Mutations in a nanobody designed against CcmA

The target is CcmA from Bacteroidota, possibly a single domain of it: MAKEVVANTGAMYNALTNGSKIVGKIFADSDFRIDGDVEGTITCNGKVVIGQKGFLKGSISCVNAEIVGTVEGDIVVTETLSLRSTAVIKGEVKTKVLMVEPNAVFNGTCSMKEDELSLSASE

The starting nanobody, numbered sequentially along its chain, is: QLQLVESGGGLVQAGGSMRLSCAASGSDIISNSGWHRQAPGKQRELVAAIGVVSIKYDDSVKGRFTISRDNTKNTVYLQMNSLKVEDTAVYYCARASFRSRDEWAYWGQGTQVTVSS

The two are predicted to dock like this:
Amino acid sequence: MAKEVVANTGAMYNALTNGSKIVGKIFADSDFRIDGDVEGTITCNGKVVIGQKGFLKGSISCVNAEIVGTVEGDIVVTETLSLRSTAVIKGEVKTKVLMVEPNAVFNGTCSMKEDELSLSASE
Amino acid sequence: QLQLVESGGGLVQAGGSMRLSCAASGSDIISNSGWHRQAPGKQRELVAAIGVVSIKYDDSVKGRFTISRDNTKNTVYLQMNSLKVEDTAVYYCARASFRSRDEWAYWGQGTQVTVSS
Repeated sequence: MAKEVVANTGAMYNALTNGSKIVGKIFADSDFRIDGDVEGTITCNGKVVIGQKGFLKGSISCVNAEIVGTVEGDIVVTETLSLRSTAVIKGEVKTKVLMVEPNAVFNGTCSMKEDELSLSASE
Repeated sequence: QLQLVESGGGLVQAGGSMRLSCAASGSDIISNSGWHRQAPGKQRELVAAIGVVSIKYDDSVKGRFTISRDNTKNTVYLQMNSLKVEDTAVYYCARASFRSRDEWAYWGQGTQVTVSS
């Protein structure tokens, strides 16, 4: 295990450790790791990681996400969503890129391409 | 219910710049958002749209306008540069519902942008 990372610029991230629970809304400018329980929403301008012991019921909106644990709800990821082999996802996903490891469980839908956005105004 | 409030409009000289903001409340998830405009006597037209993975511009503003989003503030922006008198209009922001991507379901009240020569 390396004690020092090459690009040590004071990287900031947030963590919810196993055994903690949040019911409500999370807003973060920095990366967020969930190893506990969340019921509600996570909106992040960075990367969200749901650890193997992490559980989310609700929704995620973020730039990149890595799911090792469980999500029940809707996921919006503007770049890359990665489902690791232990991931369990139930719900609707919208993302630019979806990566799925063998044995990941995904019960739901994924859209990786938006329909052509209309240039017509509605009345 | 989702509510949209535009801000940032006003009077600007041709060649100038202006940034519009559209703050949303009552919705927690990203959906397709867009800026529309309506000049006097004309129909409302889409100017720029931003979805989960894509951005689209009307040809008349391409290269001059930039749409962007800050998800944690639930706000969509329209940066307008090199403004022309023909950009004069009421600008409206709109958002689609998450599950119905083909319709602009929610609208703001509009903000006036006036470009003088």

All structures and changes in binding are computational predictions, with nothing measured at the bench.

1. The first trial mutates the binder from D to G at position 102 and W to T at position 104. Predicted affinity rises, making this design the incumbent, the best so far. Both CDR3 sites at most graze the target, before and after, so local contacts do not explain the gain. The pose shifts, bringing binder I29 against target S61 and separating binder D28 from target K25.

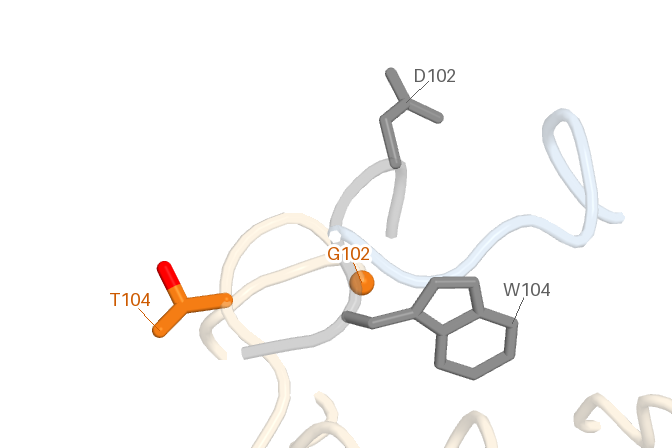
D to G at position 102 and W to T at position 104, with the old binder overlaid on the new pose, old side chains gray and new ones orange; target residues, blue in close-ups, are too distant to appear here. Throughout, dashed lines are the polar contacts of just the one model drawn; the text goes by what most predictions agree on, which may be fewer bonds.

2. With S to T at position 33 and G to K at position 102, predicted affinity is essentially unchanged, and the incumbent stays. Position 33 trades a glancing contact with target L119 for one with target L117, while the lysine finds no lasting partner. Both substitutions appear peripheral to the interface.

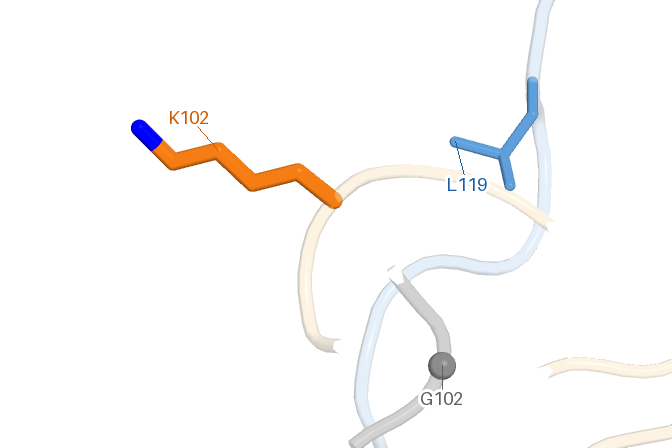
G to K at position 102, with target L119 and the old binder overlaid on the new pose.

3. Mutating V to L at position 52 and E to T at position 103 gives lower predicted affinity, and neither is kept. In the incumbent, binder V52 rests against target V76, T78 and K94, and binder E103 makes a backbone hydrogen bond to target S120. The mutant cannot be placed reliably, so a poor fit for leucine is only a conjecture.

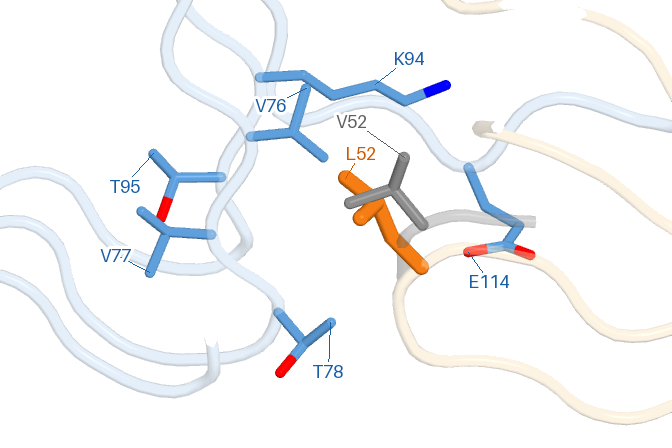
V to L at position 52, near target V76, T78, K94 and E114.

4. This trial pairs I to R at position 29 with R to I at position 99. Predicted affinity falls steeply, and the incumbent stands. Binder I29 had covered target S59, S61 and V76, while binder R99 formed a salt bridge with target D74. No dependable pose emerges, but putting a charge on an uncharged patch and removing an ion pair could each be costly.

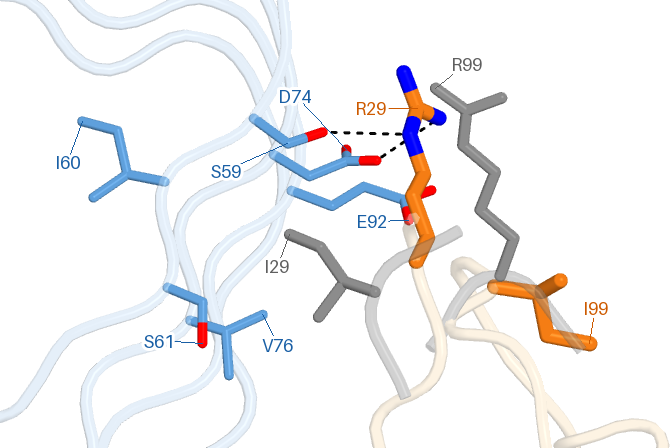
I to R at position 29 and R to I at position 99, with target S59, S61, D74, V76 and E92.

5. After V to Y at position 53 and R to K at position 99, predicted affinity is higher, and both enter the incumbent. The valine touched target K96, K113 and E114. Tyrosine lies against target T78, K94, T95, K96 and E114, and hydrogen bonds to the target backbone at T95 and M112. Since lysine simply preserves the salt bridge to target D74, the tyrosine's broad ring and hydroxyl are the likelier source of the gain.

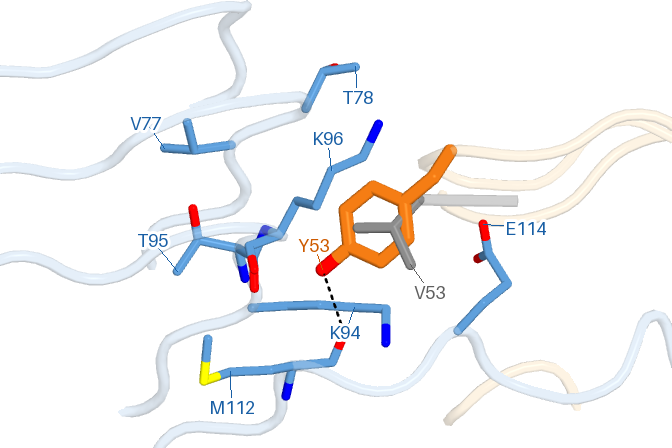
V to Y at position 53, among target T78, K94, T95, K96, M112 and E114.

6. The mutations are S to D at position 33 and S to D at position 54. Predicted affinity is much lower, and both are discarded. Binder S54 had hydrogen bonded to target E114 through both backbone and side chain. The new pose is uncertain, but an aspartate there would plausibly repel that glutamate.

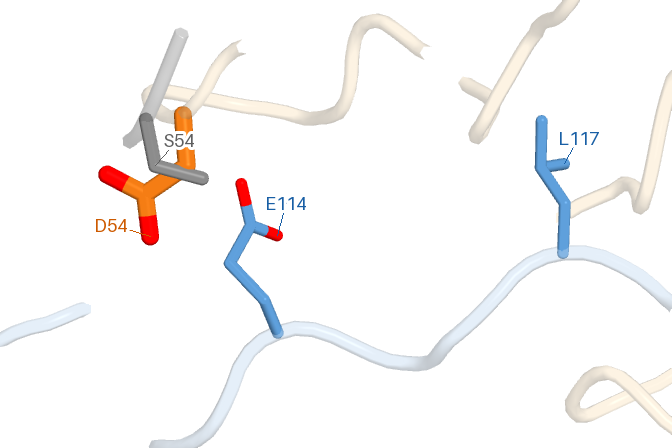
S to D at position 54, beside target E114 and L117.

7. Three mutations come together: D to E at position 28, G to L at position 51 and V to Y at position 52. Predicted affinity falls sharply, leaving the incumbent in place. Binder D28 had no stable partner, G51 lay just within reach of target E114 and L117, and binder V52 met target V76 and K94. Leucine may crowd a site suited to glycine, but without a reliable pose the effects cannot be separated.

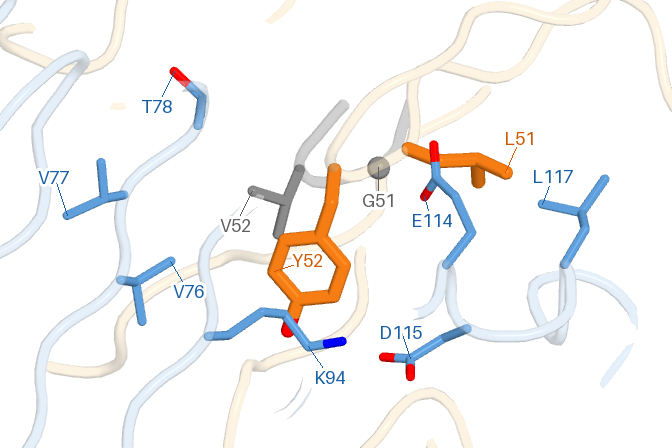
G to L at position 51 and V to Y at position 52, with target V76, K94, E114 and L117.

8. Combining V to I at position 52 with E to D at position 103 gives far lower predicted affinity, so neither carries forward. Isoleucine retains valine's contacts and adds target T78, while position 103 engages nothing steadily in either form. Nearby, binder Y53 loses its packing against target K94, as does binder S54 against target E114. These modest differences do not readily explain so large a loss.

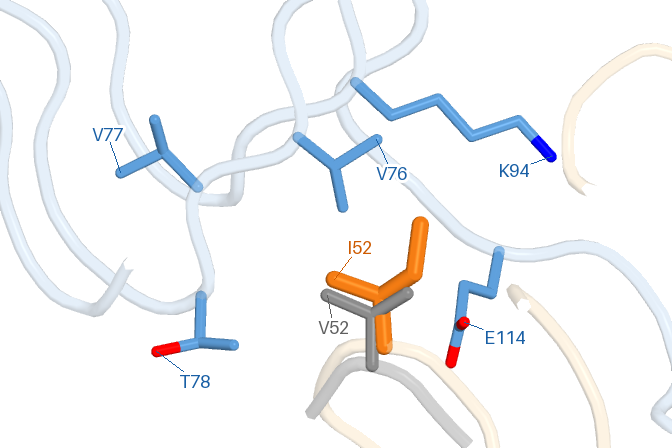
V to I at position 52, near target V76, T78, K94 and E114.

9. With R to Y at position 101 and G to Y at position 102, predicted affinity falls, and the incumbent is retained. Binder R101 had formed a salt bridge with target E92. Its replacement leans on and hydrogen bonds to target K94, and binder Y102 gains a backbone hydrogen bond to target S120. The new contacts may not repay the loss of a charge pair or of glycine's flexibility.

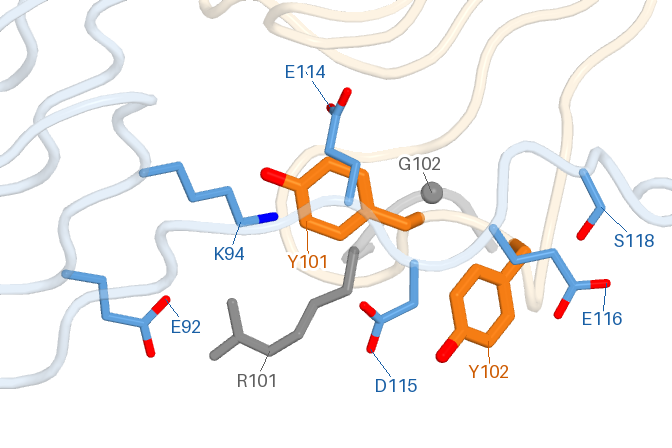
R to Y at position 101 and G to Y at position 102, with target E92, K94, E114 and S118.

10. This trial makes G to L at position 26, V to N at position 52 and K to M at position 56. Predicted affinity is much lower, and all are dropped. The leucine reaches target F27, but methionine gives up lysine's contact with target L117. Asparagine keeps the backbone hydrogen bond to target E114 while losing target V76 and K94, suggesting that a small polar group covers this surface poorly.

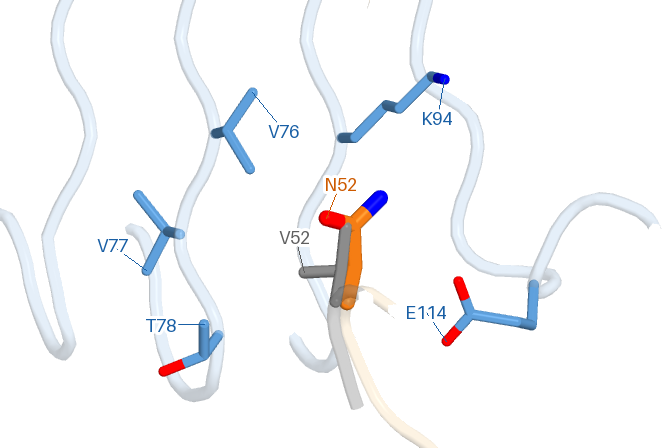
V to N at position 52, with target V76, T78, K94 and E114.

11. On mutating G to Y at position 34 and Y to N at position 53, predicted affinity falls steeply, and the incumbent holds. The new tyrosine lies along target L117 to L119, but position 53 exchanges its whole network for a backbone hydrogen bond to target D115. Binder V52 and S54 also lose their backbone bonds to target E114, so loosening CDR2 probably outweighs the added packing.

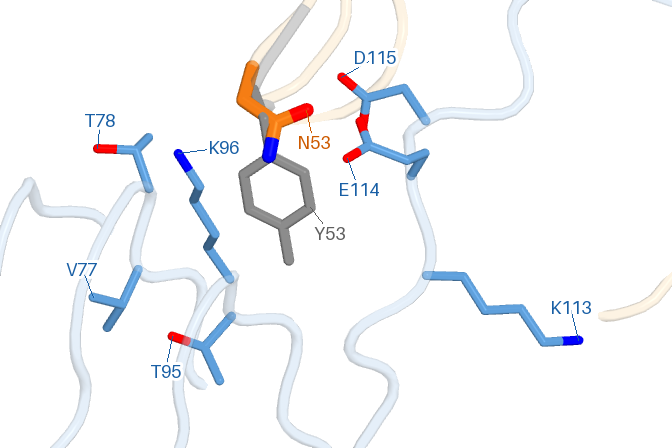
Y to N at position 53, among target T78, T95, K96, E114 and D115.

12. The mutations are N to P at position 32 and V to Y at position 52. Predicted affinity rises, giving a new incumbent. Tyrosine keeps target V76 and K94 and now also rests against target E114. Proline, like asparagine, only brushes the target but may stiffen CDR1, where binder D28 gains contacts with target K25 and T41. The same tyrosine appeared in trial 7, which suggests that its companions mattered to that loss.

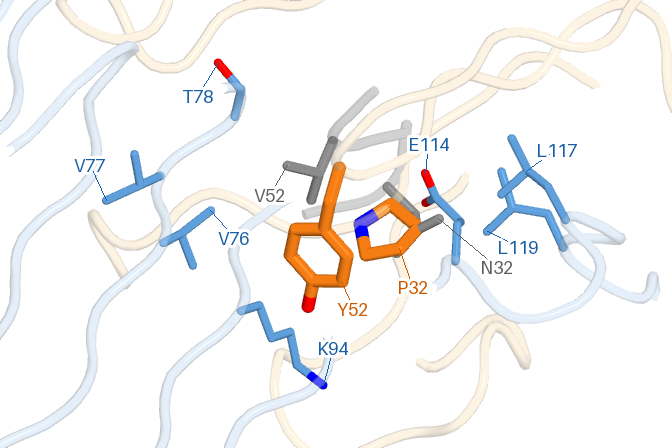
N to P at position 32 and V to Y at position 52, with target V76, K94, E114, L117 and L119.

13. Pairing Y to I at position 52 with K to R at position 99 yields lower predicted affinity, and the incumbent remains. Arginine forms salt bridges with target D74 and E92, where the incumbent's lysine has no steady partner. Isoleucine gains target T78 but no longer packs against target E114. Losing the aromatic ring may cost more than the salt bridges return.

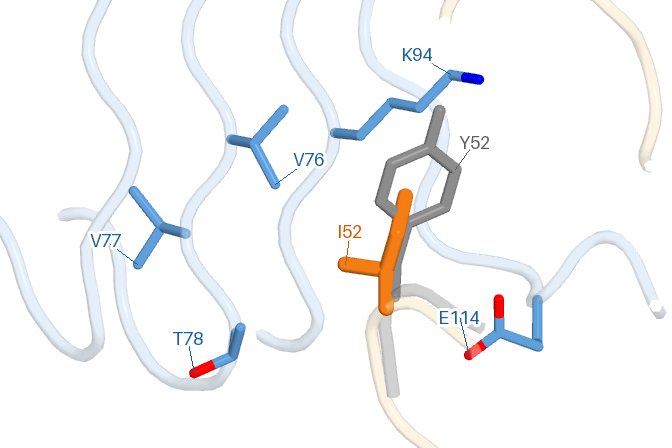
Y to I at position 52, beside target V76, T78, K94 and E114.

14. Three mutations are tested: D to E at position 28, I to L at position 30 and T to W at position 104. Predicted affinity is higher, and all join the incumbent. Glutamate stays against target T41 but loses the salt bridge to target K25, while leucine keeps target V76 and the backbone hydrogen bond to target S61. The restored tryptophan replaces threonine's hydrogen bonds to the target backbone with packing against target L117. That hydrophobic contact may help, although trial 1 improved while removing this tryptophan.

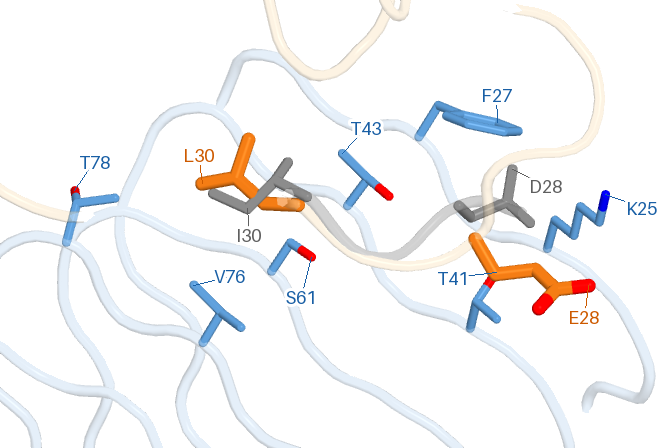
D to E at position 28 and I to L at position 30, with target K25, T41, S61 and V76.

15. With I to F at position 29, Y to I at position 52 and Y to V at position 53, predicted affinity falls sharply, and none is adopted. Binder I29 had sat against target S59, D74 and V76, and the tyrosines spanned the target from V76 and T78 to E114. Removing both rings is a plausible cause, though the mutant has no trustworthy pose to show it.

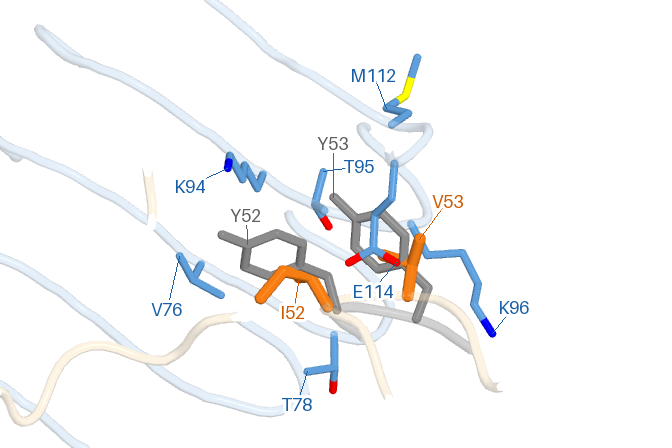
Y to I at position 52 and Y to V at position 53, with target V76, T78, K94, K96 and E114.

16. This trial combines L to I at position 30 with Y to R at position 53. Predicted affinity is far lower, so the incumbent stays. Arginine still reaches target T78, K96 and E114 but loses tyrosine's other packing and its hydrogen bonds to the target backbone at T95 and S111. Its charge may also sit badly among the target's lysines. Position 30 loses target V76, but earlier incumbents carried isoleucine there, making arginine the likelier cause.

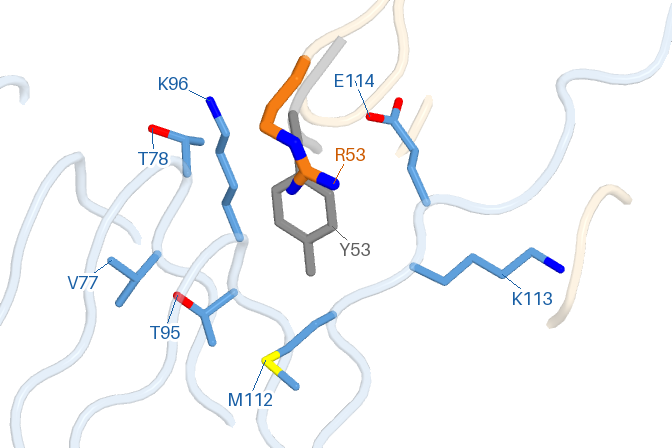
Y to R at position 53, among target T78, T95, K96, M112, K113 and E114.

17. Following G to D at position 51 and S to N at position 54, predicted affinity falls a long way, and both are rejected. Asparagine loses serine's hydrogen bonds to target E114, and binder Y52 and Y53 lose their backbone bonds to it too. The aspartate, like glycine, only skims that glutamate, but their like charges may help push CDR2 away.

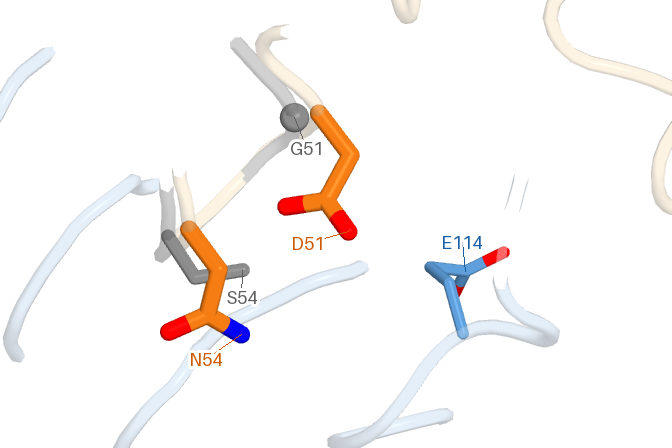
G to D at position 51 and S to N at position 54, beside target E114.

18. Mutating L to V at position 30 and G to A at position 102 gives lower predicted affinity, and the incumbent is kept. Valine preserves leucine's contacts and adds packing against target S61, although binder E28 leaves target T41. Alanine retains only target E116 among glycine's faint contacts. These differences offer no clear explanation.

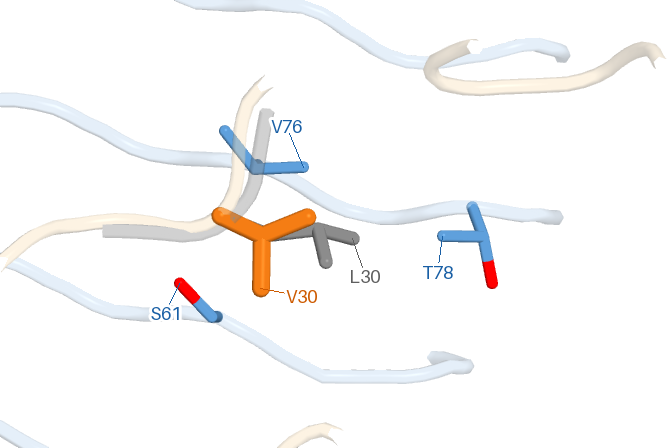
L to V at position 30, near target S61, V76 and T78.

The best design comes from trial 14 and has a confidently modelled interface and far higher predicted affinity than the start: QLQLVESGGGLVQAGGSMRLSCAASGSEILSPSGWHRQAPGKQRELVAAIGYYSIKYDDSVKGRFTISRDNTKNTVYLQMNSLKVEDTAVYYCARASFKSRGEWAYWGQGTQVTVSS

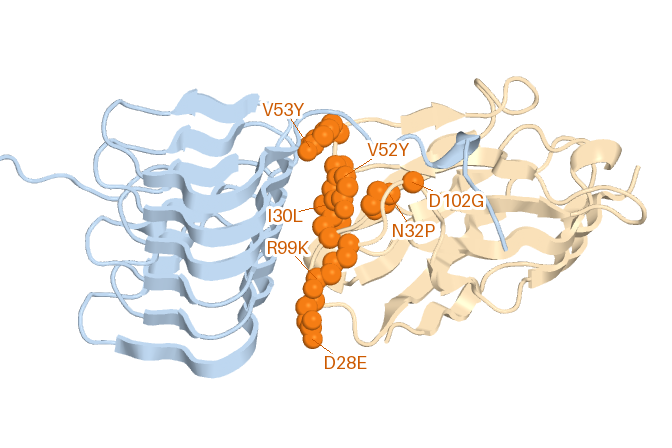
The final complex, with the target pale blue, the binder pale orange and side chains that differ from the start as orange spheres.

The predictions favor a binder anchored by CDR2, with the backbone of positions 52 to 54 hydrogen bonded to target E114. Tyrosine at 52, introduced alongside proline at 32, covers target V76 and K94. Tyrosine at 53 lies among target T78, K94 to K96 and M112 to E114, offering its hydroxyl to the target backbone. Serine at 54 adds its own hydrogen bond to target E114, and glycine is preferred at 51.

Around this anchor, the favored design sets aliphatic I29 and L30 and aromatic F98 against the patch around target V76, and binder P32 and W104 against target L117. It keeps glycine at 102, and its framework T72 hydrogen bonds to target D29 and N45. Binder positions 72 and 98 were never varied, and mutations always came in groups, so individual preferences remain inferences. The predictions argue against acidic residues near target E114, bulk at binder position 51, arginine at 29, and replacing either CDR2 tyrosine with the smaller or charged residues tried. Added salt bridges are no assurance of higher predicted affinity.